# A nanobody interface with an MmcB family protein

The starting design is a nanobody modelled against an MmcB family DNA repair protein from Maricaulis. All structures and binding effects described here are predicted by computation, not measured.

Target sequence: MSRDDVASTANPLIDDAQALTRGAARLLWHMGYSAVPEFSLPDGRRADLAALGRKGEITIIEIKSGLADFRADSKWTNYAGYCDRLYFAVSERFPRDVIPDDAGLIIADGFGGAIVRESPILKLAPARRKALTLRFARAAADRLMRVGEPSADTASTAD

Starting nanobody: QVQLQESGGGLVQAGGSLRLSCAASGSTSSIDEMGWYRQAPGKQRELVAVISSDGAGYADSVKGRFTISRDNAKNTVYLQMDSLRPEDTAVYYCNALTSRLIFLWYWGQGTQVTVSS

A model of the two together, with the target as the first chain:
Amino acid sequence: MSRDDVASTANPLIDDAQALTRGAARLLWHMGYSAVPEFSLPDGRRADLAALGRKGEITIIEIKSGLADFRADSKWTNYAGYCDRLYFAVSERFPRDVIPDDAGLIIADGFGGAIVRESPILKLAPARRKALTLRFARAAADRLMRVGEPSADTASTAD
Amino acid sequence: QVQLQESGGGLVQAGGSLRLSCAASGSTSSIDEMGWYRQAPGKQRELVAVISSDGAGYADSVKGRFTISRDNAKNTVYLQMDSLRPEDTAVYYCNALTSRLIFLWYWGQGTQVTVSS
Repeated sequence: MSRDDVASTANPLIDDAQALTRGAARLLWHMGYSAVPEFSLPDGRRADLAALGRKGEITIIEIKSGLADFRADSKWTNYAGYCDRLYFAVSERFPRDVIPDDAGLIIADGFGGAIVRESPILKLAPARRKALTLRFARAAADRLMRVGEPSADTASTAD
Repeated sequence: QVQLQESGGGLVQAGGSLRLSCAASGSTSSIDEMGWYRQAPGKQRELVAVISSDGAGYADSVKGRFTISRDNAKNTVYLQMDSLRPEDTAVYYCNALTSRLIFLWYWGQGTQVTVSS
């Protein structure tokens, strides 16, 4: 085997939004959650990750890859009405002290993640839980049917 | 669909080396990441190493001893395991992830690695 054929092991994982998303999703999967990326909410916002627990718990995770990204999103509290728990997922190098105390905190990289601060339990109305659960199920099923289509990644991830 | 085929497991003395291979076939262009998990008897399955276009990552317990690599021409991922210890004894599973529209996880059948003292 020539040196040119050896696959890259040269670079550590970078902490961009895609890597953080995969690490957070892997954490959620190991915890028994089912997650989808880019989940559309009824108000037109799109959560970076939405996760559904075995007992119907709805968790939203917002990925913040940098401080500018975080400061630009002053309306994160709007997610609180659509979930039981809300987390920010950030890299180890992100300044944690700017993250609001009333949300949970996940430290992640492309390998995985850990909850370092638990989210408070947010009160989710029963009717809204039912609607969001149905929305989650339809989004997952519809997207599964589109997996493998040519240009699927340029197709809308909007539900 | 993606199919994963592991090879390279076996019995090795402590301090020895072993190289696992995982060949992917099927819709391989959809794969965003490949990796290795392991499961020892009575333990939960744990992530060992991952590789993607973003680079490679490792569990703390194997850093400096294990190296993951990828041969794109063969759609194959390798795990080079050096300085093996008895606690590395486990069934090793290859894993592939597609993550664009939805998270889909594909698994190999596993290959046994046994490290004797």

Residues are numbered sequentially along each chain, not by an antibody scheme.

The binder sits across the target helix bearing Arg22, Arg26 and Trp29, with its Glu33 forming salt bridges to both arginines. In CDR3, Phe103 lies against target Ala25 and the strand residues Ala35, Val36, Pro37 and Leu49, while Leu101, Ile102 and Leu104 meet a second helix, around target Arg143. Binder Leu47 and Val50 cover target Phe111.

## CDR2 and the base of CDR3

Round 1 puts arginine in place of binder Ala56, whose backbone hydrogen-bonds to that of target Asn11, and phenylalanine in place of Arg100, which grazes target Pro37 and Asp153. The pair is expected to reduce affinity sharply. No reliable complex emerges, so neither substitution can be singled out.

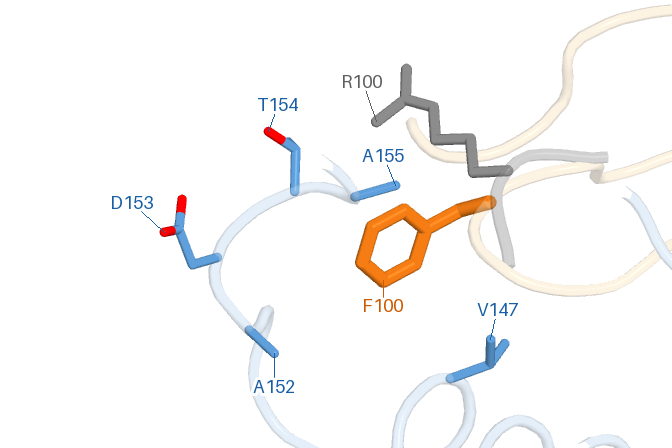
Phenylalanine in place of Arg100 near target Val147 and Asp153, with the old side chain gray, the new one orange and target residues blue. Here and below, any dashes link polar atoms that lie close in one sampled model; only those that persist from model to model count as bonds in the text.

Round 2 tries phenylalanine in place of binder Leu97, which rests against target Arg22. A large reduction in affinity is expected. The model again finds no dependable placement, perhaps because the ring does not fit among its present neighbours.

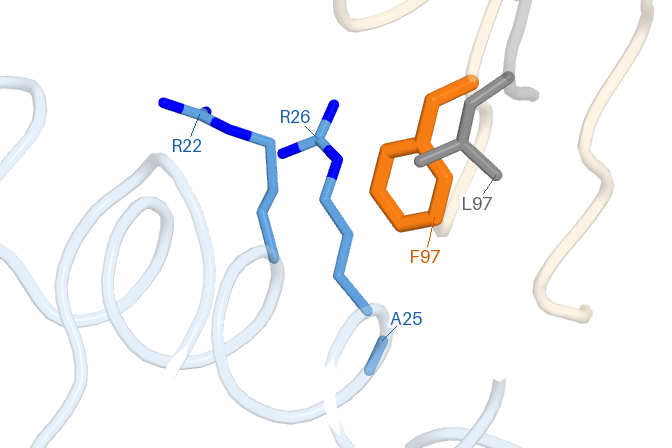
Phenylalanine in place of Leu97, with target Arg22, Ala25 and Arg26.

Round 3 introduces tyrosine in place of binder Gly55, which only brushes target Asn11, Pro12 and Leu13. This is expected to enhance affinity, and the variant becomes the current lead. The binder shifts, and the tyrosine lies against target Asp109 and Gly110 and hydrogen-bonds to the backbone of Phe111. This new loop contact probably outweighs the lost salt bridge between binder Asp54 and target Arg22.

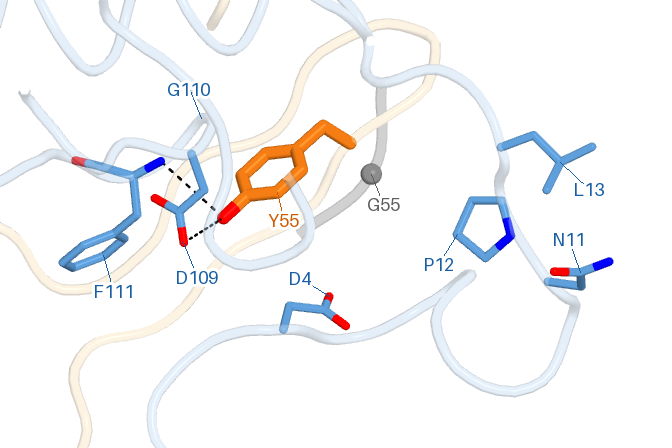
Tyrosine in place of Gly55, with target Asn11, Leu13, Asp109, Gly110 and Phe111.

## The CDR3 tip and the edges of the site

Round 4 combines aspartate in place of binder Gly26, which has no stable target contact, with histidine in place of Leu101, which touches target Arg143 and Arg146 and hydrogen-bonds to Arg143 through its backbone. Expected affinity is essentially unchanged, and the lead stays. Asp26 makes no steady contact either. His101 loses Arg146 but keeps the backbone bond, which may matter more.

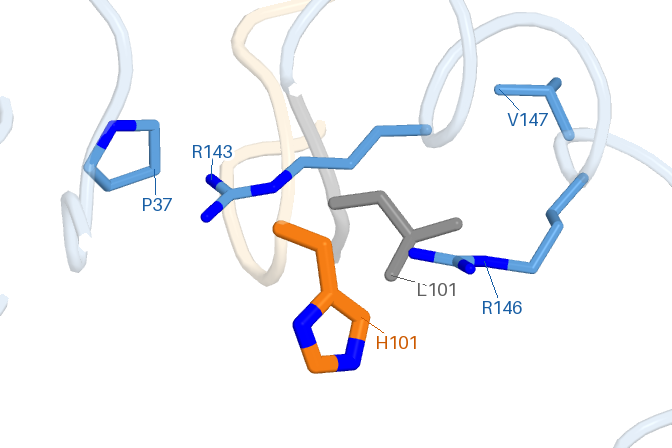
Histidine in place of Leu101, with target Arg143, Arg146 and Val147.

Round 5 tests glycine in place of binder Ala59, at the fringe of target Phe111. No real change in affinity is expected, and the substitution is not kept. Glycine skims Phe111 just as lightly, suggesting that the methyl group adds little.

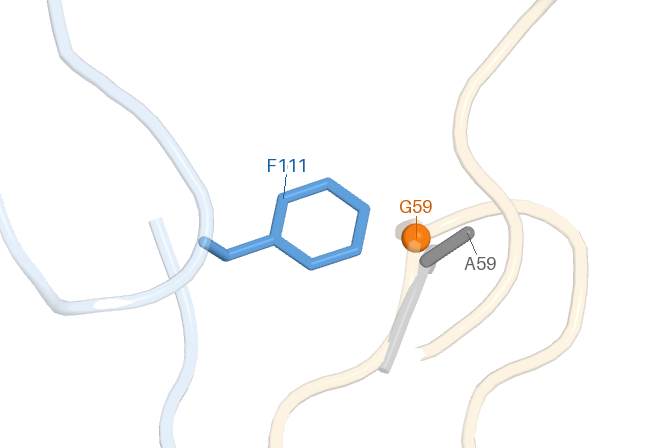
Glycine in place of Ala59, with target Phe111.

Round 6 places leucine in place of binder Ile102, which contacts target Arg143, Leu144 and Val147. Affinity is expected to hold level, so isoleucine remains. Leucine reaches Val36, Ala140, Arg143 and Leu144, apparently covering the same patch equally well.

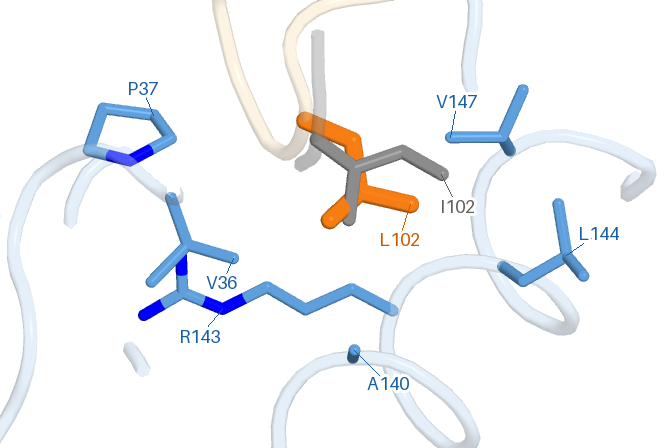
Leucine in place of Ile102, with target Val36, Ala140, Arg143, Leu144 and Val147.

## The charged patch and its CDR2 neighbours

Round 7 uses aspartate in place of binder Glu33, the partner of target Arg22 and Arg26, and arginine in place of Asp54, which sits near the like-charged target Asp16. Together they are expected to enhance affinity, and both enter the current lead. In a shifted pose, Arg54 forms a salt bridge with Asp16 and a hydrogen bond with Gln18. Asp33 keeps the bridge to Arg26, and binder Asp32 now touches Arg22. Turning repulsion into attraction is a plausible cause, although neither substitution is tested alone.

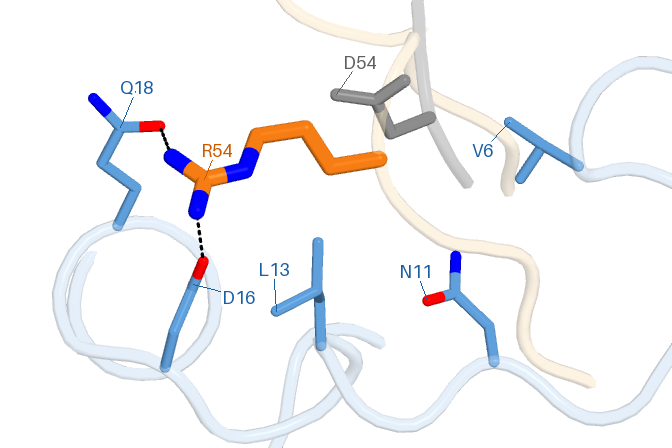
Arginine in place of Asp54, with target Leu13, Asp16 and Gln18.

Round 8 puts glycine in place of binder Tyr55, now against target Leu13, Ile14, Ala19 and Gly110, and leucine in place of Ile102, now against Val36 and Ala140. The combination is expected to reduce affinity greatly. The pose moves and Gly55 holds no lasting contact, while Leu102 still meets the Arg143 helix. Since leucine was neutral in round 6, losing the tyrosine is the likelier cause.

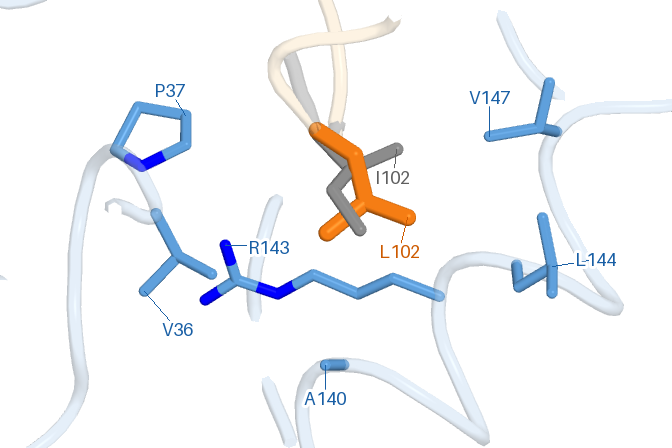
Leucine in place of Ile102, with target Val36, Ala140, Arg143 and Leu144.

## CDR3 against the Arg143 helix

Round 9 pairs alanine in place of binder Leu101, which contacts target Arg143 and Arg146, with proline in place of Ile102, which contacts Val36 and Ala140. Expected affinity falls steeply, and no trustworthy pose is found. Alanine removes nonpolar surface and proline constrains the backbone, so either could unsettle the loop.

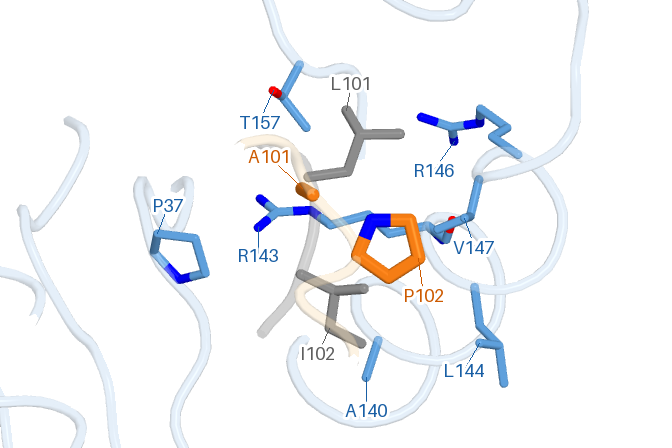
Alanine and proline in place of Leu101 and Ile102, overlaid on the earlier pose, with target Ala140, Arg143 and Arg146.

Round 10 tries valine in place of binder Ile102, again starting from contact with target Val36 and Ala140. Affinity is expected to stay much the same, and the lead is retained. Valine touches Arg143 instead, suggesting that the exact fit here is not critical.

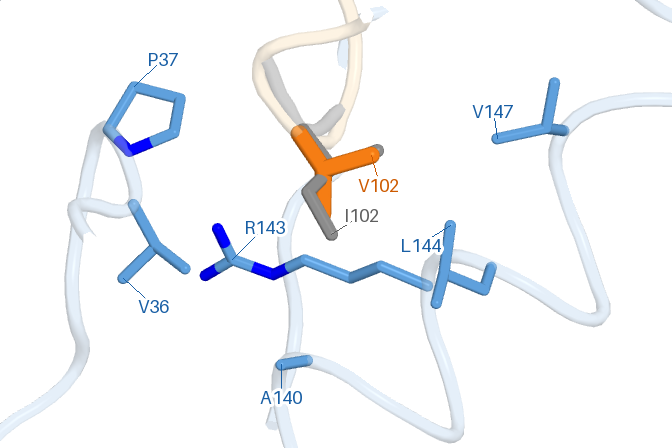
Valine in place of Ile102, with target Val36, Ala140 and Arg143.

Round 11 tests isoleucine in place of binder Leu101, beside target Arg143 and Arg146. The expected effect on affinity is negligible, and leucine stays. Isoleucine preserves the backbone bond and those contacts while adding Val147, Ala155 and Thr157. The extra reach, partly into the target's tail, seems to count for little.

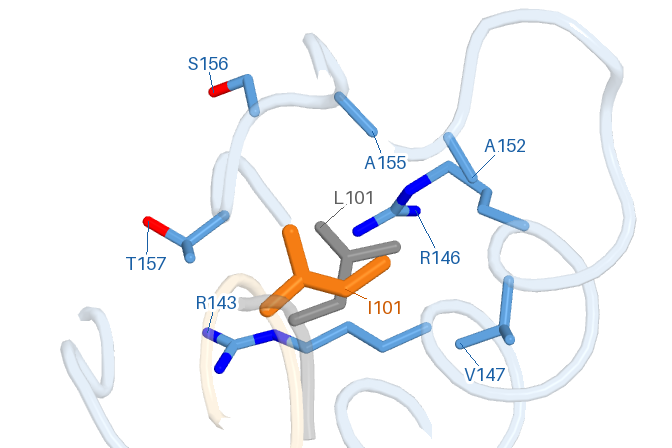
Isoleucine in place of Leu101, with target Arg143, Arg146, Val147, Ala155 and Thr157.

## The Arg22 helix and the Phe111 loop

Round 12 introduces arginine in place of binder Ser52, which just reaches target Arg22, and phenylalanine in place of Trp105, which lies against Arg26 and Trp29. These are expected to reduce affinity and are dropped. Arg52 presses against the like-charged Arg22, the pose shifts, and the bridge from binder Arg54 to target Asp16 disappears. Phe105 retains only Trp29. Charge repulsion is a likely contributor.

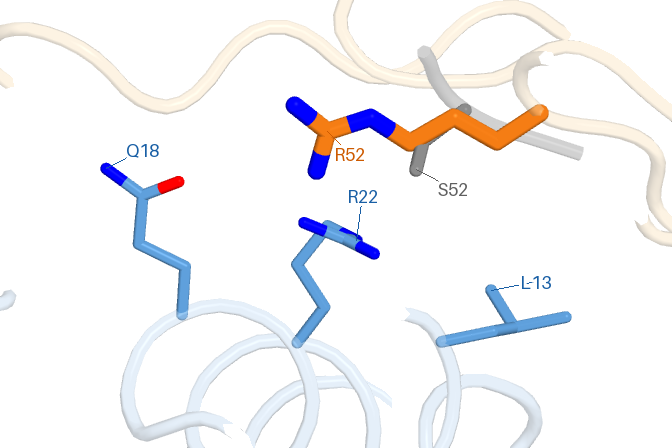
Arginine in place of Ser52, with target Leu13, Gln18 and Arg22.

Round 13 combines phenylalanine in place of binder Leu97, against target Arg22, with phenylalanine in place of Trp105, against Arg26 and Trp29. An enhancement of affinity is expected, making this the current lead. Phe97 spans Arg22, Ala25 and Arg26, and Phe105 keeps Trp29. Binder Ser99 gains contact with Arg22, and Phe103 with Thr21. The contrast with round 2 may arise because the smaller residue at 105 makes room, or because the pose has since shifted.

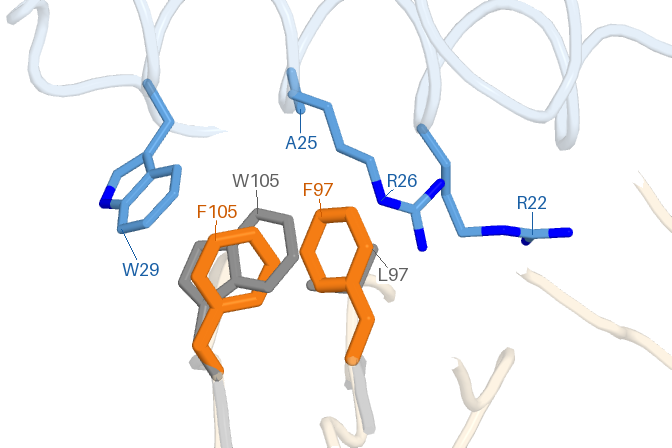
Phenylalanine in place of both Leu97 and Trp105, with target Arg22, Ala25, Arg26 and Trp29.

Round 14 puts glycine in place of binder Tyr55, which touches target Ala19 and Gly110 and hydrogen-bonds to Arg22 and the Gly110 backbone. It also puts leucine in place of Phe97, which covers Arg22, Ala25 and Arg26. The double reversion is expected to reduce affinity and is not adopted. Gly55 merely grazes Leu13 and Leu97 reaches only Arg22, so the loss of either ring may contribute.

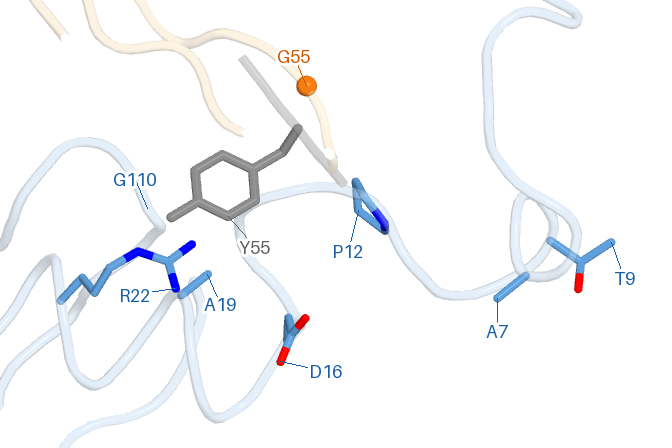
Glycine in place of Tyr55, with target Ala19, Arg22 and Gly110.

Round 15 tries threonine in place of binder Ser52 and tryptophan in place of Ala59, residues in faint contact with target Arg22 and Phe111, respectively. Affinity is expected to drop substantially, and the lead stands. Thr52 remains marginal, Trp59 settles against Phe111, and binder Ser99 loses Arg22. These contacts do not explain so large a decline.

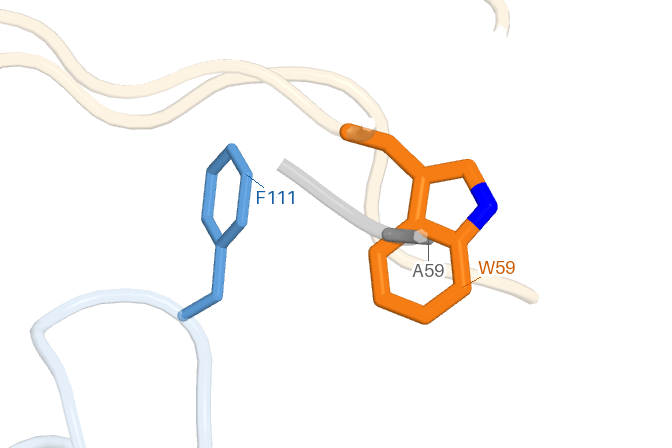
Tryptophan in place of Ala59, with target Phe111.

## The resulting interface

The best design comes from round 13 and carries Asp33, Arg54, Tyr55, Phe97 and Phe105. Its interface is modelled with confidence, and its expected affinity is far above that of the start.

Final nanobody: QVQLQESGGGLVQAGGSLRLSCAASGSTSSIDDMGWYRQAPGKQRELVAVISSRYAGYADSVKGRFTISRDNAKNTVYLQMDSLRPEDTAVYYCNAFTSRLIFLFYWGQGTQVTVSS

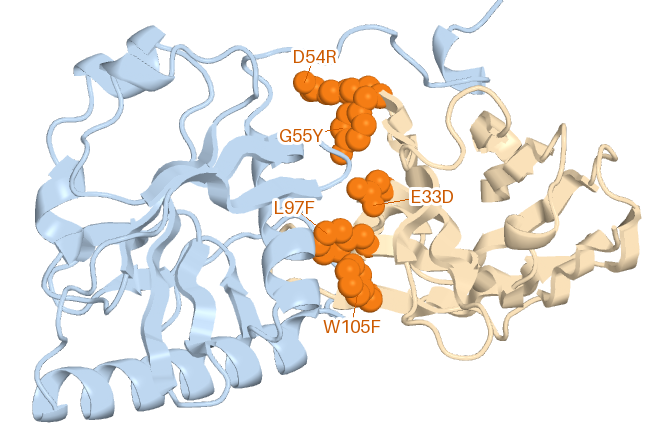
The final complex, with the target pale blue, the binder pale orange and side chains that differ from the start as orange spheres.

The predictions favor a binder that meets target Arg22 and Arg26 with an acid at position 33 and an aromatic ring at 97, the latter accompanied by phenylalanine at 105 against Trp29. Tyrosine at 55, reaching the Gly110 loop, is the only gain traced to a single substitution. Arginine at 54 is favored together with Asp33, though its bridge to target Asp16 is not among the final contacts.

Binder Phe103 against the strands, Leu47 and Val50 against Phe111, and Trp107 against Trp29 supply nonpolar contact but are never varied. Along the Arg143 helix, leucine, isoleucine or histidine serves at 101, and isoleucine, leucine or valine at 102.

The predictions disfavor Phe97 alone in the starting design. They also disfavor, each tested only within a pair, a return to glycine at 55, a positive charge at 52 beside target Arg22, alanine and proline at 101 and 102, Arg56 with Phe100, and Thr52 with Trp59.